Interviewer: The target is a thioredoxin domain-containing protein from Dikarya: MPLIEKSYPAIMSAIKGSSLPKTSFLVFYSSIVDGKMWCPDCVDVEPSVREAFDGAEKPEAMLFYVGKKEEWRTPENVARVDWNVRGIPTVIKLEEGKETARVTETEILDKGKWQAFLKN

The starting antibody Fv, numbered sequentially along each chain, is: VH: QVQLQESGPGLVAPSQSLSITCTVSGFSLTKDQVNWVRQPPGKGLEWLGMIHKEGWTYYNSALKSRLSISKDNSKSQVFLKMNSLHTDDTARYYCARAKRKKMDYWGQGTTLTVSS VL: DIVLTQSPASLSASVGETVTITCRASGNLKKLVAWYQQKQGKSPQLLVYYASNLADGVPSRFSGSGSGTQYSLKINSLQPEDFGSYYCQHPSSSSSTFGGGTKLEIK

In silico complex, binder last:
């Protein structure tokens, strides 16, 4: 499937409604400002994340933009409150809607750790 | 083959401004980031700042008021400017490519002497 | 800002010895640590990235390790070409920091 943005309600509905494949992923990025993500780390991992999830034969992944800098900084941000996301980029693996693993920038950039995370 | 080469004025008087050019080849400034690092004689490495592939700039907080980094993607050049030079700014100045948070290629460096 | 404290500042050793250089951080580096070698009069060269990965062409006698706030570079069976200065480094999204350096000299 193409890797496209989903709203937070759509993500939670998919998780609760059991409409996801057995294995699926959540991708947390900074929001787009002036045509590009404002977080340089998110920009740096984007090619690896796109290679992993963008395509008909790729695993199911849902993309969520956490907001502009000020929105990301608030402790009430849904990514922080509901998913304990403490840094971006973060990718969370779901098995039957439940988190089983997560990786951040360093693991995504490390090809061996990234491939191991995707396989599991 | 990735290469970086710094060129600068060599000798500058105090209170003047420094301008150093980093000319790169073997990679695109639209795909990889460039860092500036200096080394005073007999001392360690000091990070000065960087320019991201998207054009964002970041600076050493202690020097931020005096530094400016820019680039020309079409000319494969990155520019470092430093105002209000002191004799303490005497150092070898390097540019280095960063890819995936690694400074994997460095220029040979250019020496700046700030003579009182 | 993250501060990196490298130790020792200088070290004398003989060819064939094993040495360890440490880098202590003021905050969790999440293994975003690189090590550079600088020979006299030359530019720095990348040895290790992500705390423990060897850069291409670096001999296996070099190894990096660590987590959290403490990281090390180990050099087994020193060779004559290993003498010089060593620096740890932590990049972030908006900055970078180097340790103060370790000068490794021949005894």

How does it sit?

Designer: It has no reliable placement on the target. Every structure and outcome here is inferred by computation rather than measured.

Interviewer: Does heavy-chain W56→Y, in CDR-H2, make it attach better?

Designer: No, it is predicted to attach less well. Neither aromatic ring yields a settled pose, so contacts cannot say why. The starting design remains the current lead.

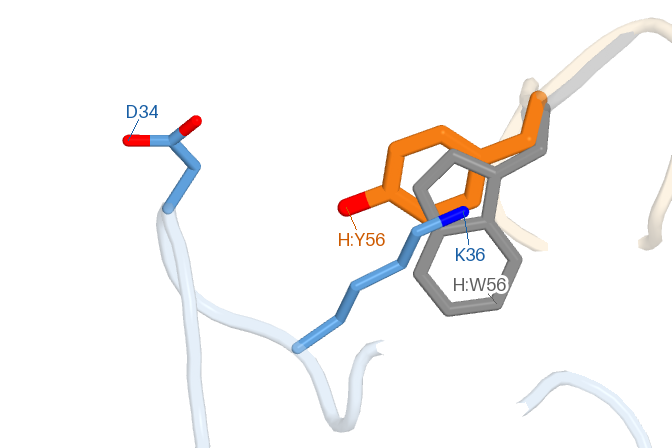
Heavy-chain W56→Y near target D34 and K36, with the old binder laid onto the new pose, the old side chain gray, the new orange and target residues blue. Only one of the repeated predictions is pictured each time, with dashes for its possible hydrogen bonds; a bond that most other predictions lack is treated as absent in the text.

Interviewer: How does light-chain S95→Q, in CDR-L3, change binding?

Designer: It greatly boosts predicted binding, and this design becomes the current lead. A convincing pose appears, yet Q95 makes no lasting contact with the target. The longer polar side chain may act indirectly, through loop shape.

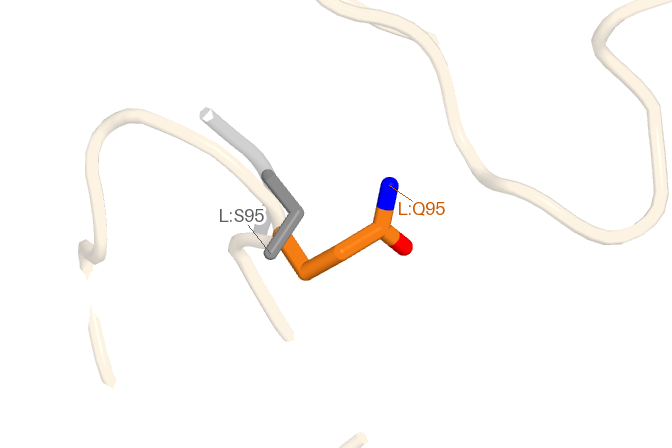
Light-chain S95→Q, with no target residue close enough to draw.

Interviewer: Does heavy-chain K101→G + light-chain N53→L sacrifice strength?

Designer: Yes, predicted strength falls sharply, and the pose becomes uncertain. In the current lead, K101 in CDR-H3 forms salt bridges with target D41 and E105 and rests against L109, while N53 in CDR-L2 hydrogen-bonds to target D110. Glycine and leucine cannot supply those polar bonds, but either loss could be responsible.

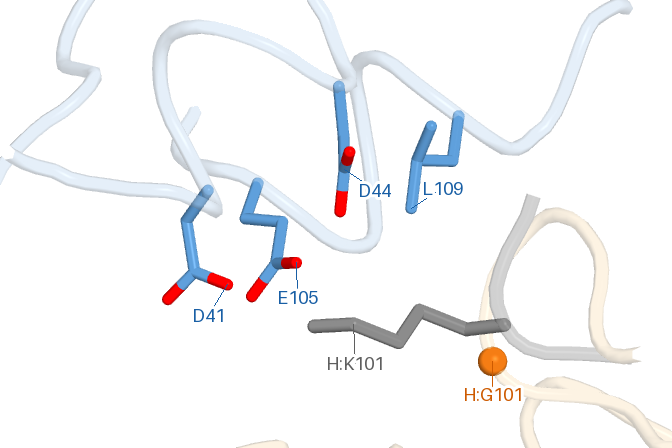
Heavy-chain K101→G laid onto the earlier pose, with target D41, D44, E105 and L109.

Interviewer: True or false: heavy-chain R100→L, in CDR-H3, changes binding very little.

Designer: False; modelled binding deteriorates badly. R100 hydrogen-bonds to target S48 and the L109 backbone, and lies against L109 and K111. Leucine's side chain cannot hydrogen-bond, which may be why this design finds no dependable pose.

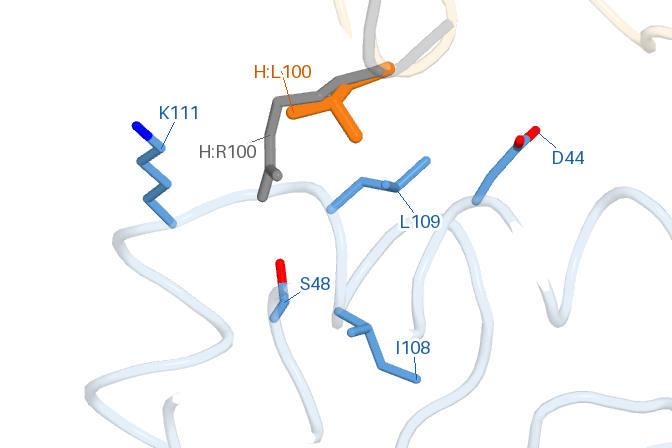
Heavy-chain R100→L laid onto the earlier pose, with target D44, S48, I108, L109 and K111.

Interviewer: Does light-chain L32→Q, in CDR-L1, improve attachment?

Designer: No, expected attachment is far weaker, with no clear placement. L32 only grazes target E105 and T106, too little contact to explain the drop. Perhaps the nonpolar side chain supports neighboring loops.

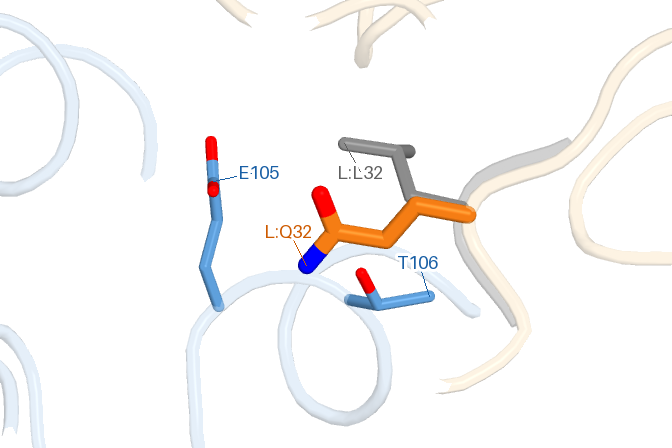
Light-chain L32→Q laid onto the earlier pose, with target E105 and T106.

Interviewer: What does heavy-chain W56→F + Y58→W do?

Designer: It severely erodes predicted binding and unsettles the pose. In CDR-H2, W56 lies against target K36, P40 and V43, and Y58 against P40. Shrinking one ring while enlarging the other may spoil that fit, though their effects cannot be separated.

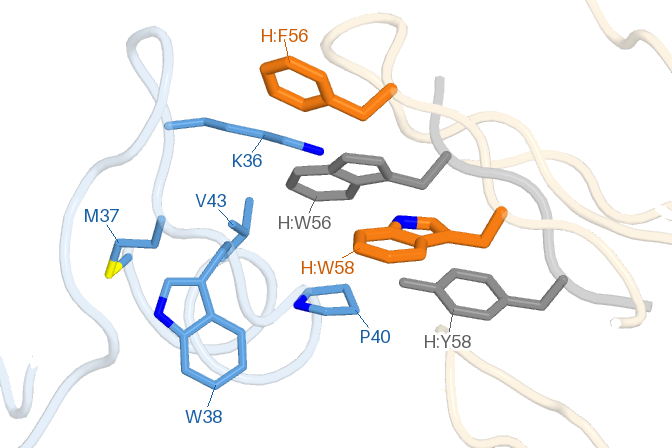
Heavy-chain W56→F + Y58→W, with target K36, M37, W38, P40 and V43.

Interviewer: Does heavy-chain K53→R, in CDR-H2, cost any strength?

Designer: No, predicted strength improves, making this the current lead. K53 only brushes target V43 and D44, whereas R53 hydrogen-bonds to the V43 backbone and forms a salt bridge with D44. Arginine's broad charged tip probably bridges them better. Meanwhile, heavy-chain E54 loses contact with V43, and heavy-chain R100 loses its bond to target S48.

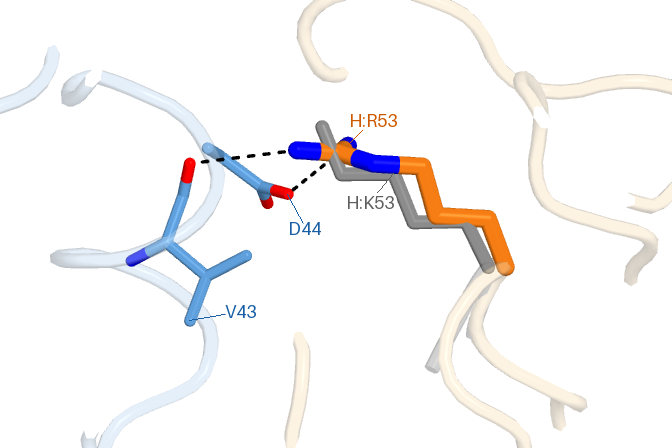
Heavy-chain K53→R, with target V43 and D44.

Interviewer: True or false: on this new lead, heavy-chain R100→L makes little difference.

Designer: False; computed binding deteriorates, so the lead stands. Leucine keeps the contact with target L109 but gives up arginine's hydrogen bond to its backbone, a plausible cost.

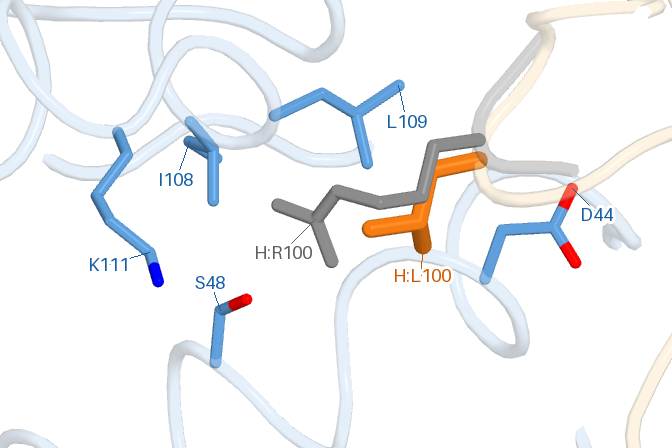
Heavy-chain R100→L, with target D44, S48, I108, L109 and K111.

Interviewer: Does heavy-chain Q33→D + R100→L attach better than the current lead?

Designer: Yes, it is predicted to attach better, and both mutations carry forward. L100 again lacks the backbone bond, but now nestles against target D44 as well as L109. Heavy-chain H52 gains contact with target P40, and heavy-chain K101 trades its L109 contact for a salt bridge with D44.

Since R100→L alone hurts, Q33→D in CDR-H1 makes the difference alongside leucine. Its own contact doesn't explain this: Q33 skims D44, and D33 puts a like charge beside it. It may help by repositioning nearby side chains.

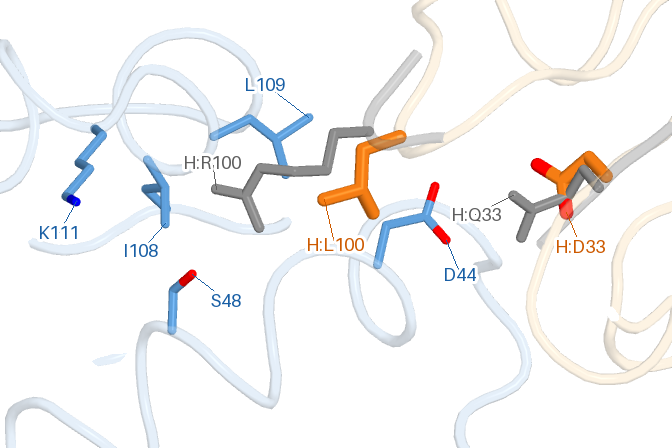
Heavy-chain Q33→D + R100→L, with target D44, S48, I108, L109 and K111.

Interviewer: How does light-chain L32→D + S93→D affect binding?

Designer: It erodes modelled binding heavily, leaving no trustworthy pose. S93 in CDR-L3 hydrogen-bonds to target D41, and L32 lightly touches target E105 and T106. Aspartates there would face acidic residues, so repulsion is plausible at either position.

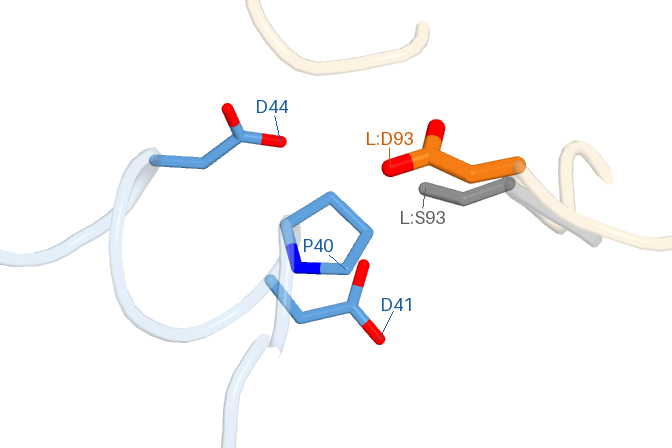
Light-chain S93→D laid onto the earlier pose, with target P40, D41 and D44.

Interviewer: Does heavy-chain L100→I + K101→L give up strength?

Designer: Yes, a great deal of predicted strength goes, along with a definite pose. L100 sits against target D44 and L109, and K101 pairs with target D41, D44 and E105. Leucine cannot balance that acidic cluster, but the isoleucine may hurt too.

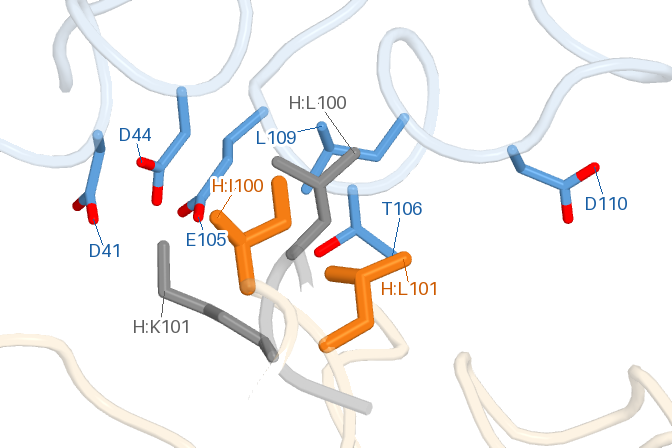
Heavy-chain L100→I + K101→L laid onto the earlier pose, with target D41, D44, E105, T106, L109 and D110.

Interviewer: True or false: heavy-chain L100→I alone changes binding very little.

Designer: False; predicted binding deteriorates sharply, so the previous drop cannot be pinned on K101→L. Isoleucine still touches target D44 and L109, while target P40 loses heavy-chain H52 and gains light-chain S93. These small shifts hardly explain the loss; branching nearer the backbone may strain the loop.

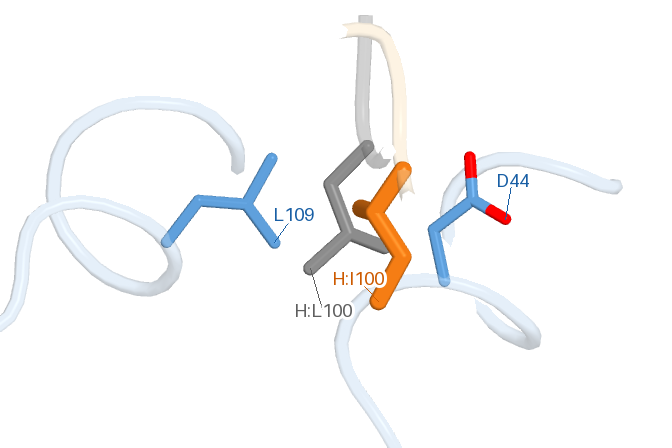
Heavy-chain L100→I, with target D44 and L109.

Interviewer: Does light-chain Y50→N, in CDR-L2, attach better?

Designer: No, it is expected to attach far less well, and its placement is uncertain. Y50 spreads across target T106, L109 and D110, a surface that the small, polar asparagine probably cannot cover.

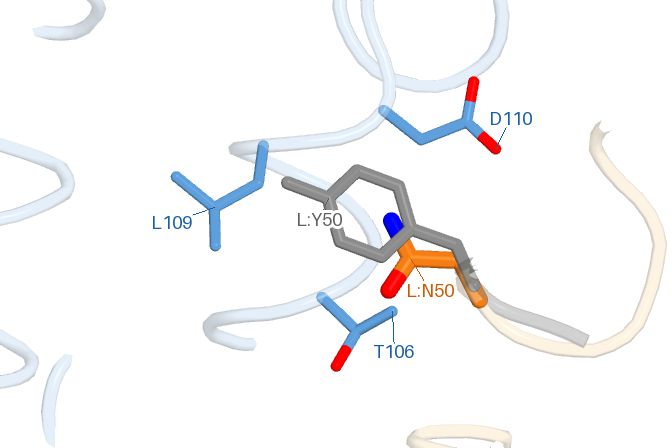
Light-chain Y50→N laid onto the earlier pose, with target T106, L109 and D110.

Interviewer: What does heavy-chain K101→S + light-chain N53→L do to binding?

Designer: It greatly erodes computed binding, and no firm pose remains. Serine lacks lysine's charge and reach toward target D41, D44 and E105, and leucine cannot hydrogen-bond to target D110. Again, the blame cannot be divided.

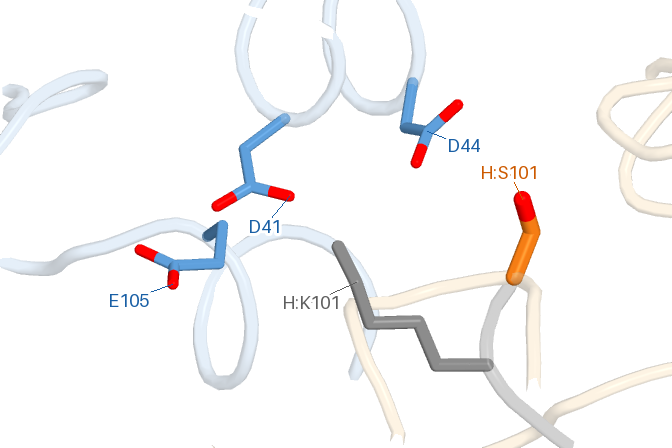
Heavy-chain K101→S, with target D41, D44 and E105.

Interviewer: Which design comes out best?

Designer: The one carrying light-chain S95→Q and heavy-chain Q33→D + K53→R + R100→L. It has a confident modelled interface and is predicted to bind far better than the start.

Its sequence is: VH: QVQLQESGPGLVAPSQSLSITCTVSGFSLTKDDVNWVRQPPGKGLEWLGMIHREGWTYYNSALKSRLSISKDNSKSQVFLKMNSLHTDDTARYYCARAKLKKMDYWGQGTTLTVSS VL: DIVLTQSPASLSASVGETVTITCRASGNLKKLVAWYQQKQGKSPQLLVYYASNLADGVPSRFSGSGSGTQYSLKINSLQPEDFGSYYCQHPSSSQSTFGGGTKLEIK

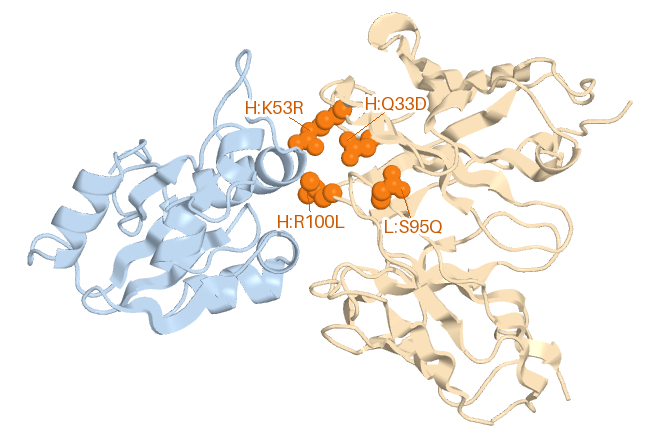
The final complex, target pale blue and binder pale orange, with side chains that differ from the start as orange spheres.

Interviewer: What does this target want from a binder?

Designer: The predictions favor positive charges and hydrogen-bond donors facing its acidic helices. That means heavy-chain R53 at D44, heavy-chain K101 among D41, D44 and E105, light-chain S93 at D41 and light-chain N53 at D110, though the last three never change alone. Heavy-chain E54 pairs with target K36.

They also favor aromatic cover, from heavy-chain H52, W56 and Y58 around target P40 and light-chain Y50 across target T106 and L109. Heavy-chain L100 suits L109 when accompanied by heavy-chain D33, and light-chain Q95 and L32 matter despite little or no contact.

They argue against isoleucine at heavy-chain 100, a small polar residue at light-chain 50 and polar replacements for light-chain L32. With less certainty, they discourage resizing the CDR-H2 rings, removing heavy-chain K101's charge or adding light-chain acids opposite target D41 and E105.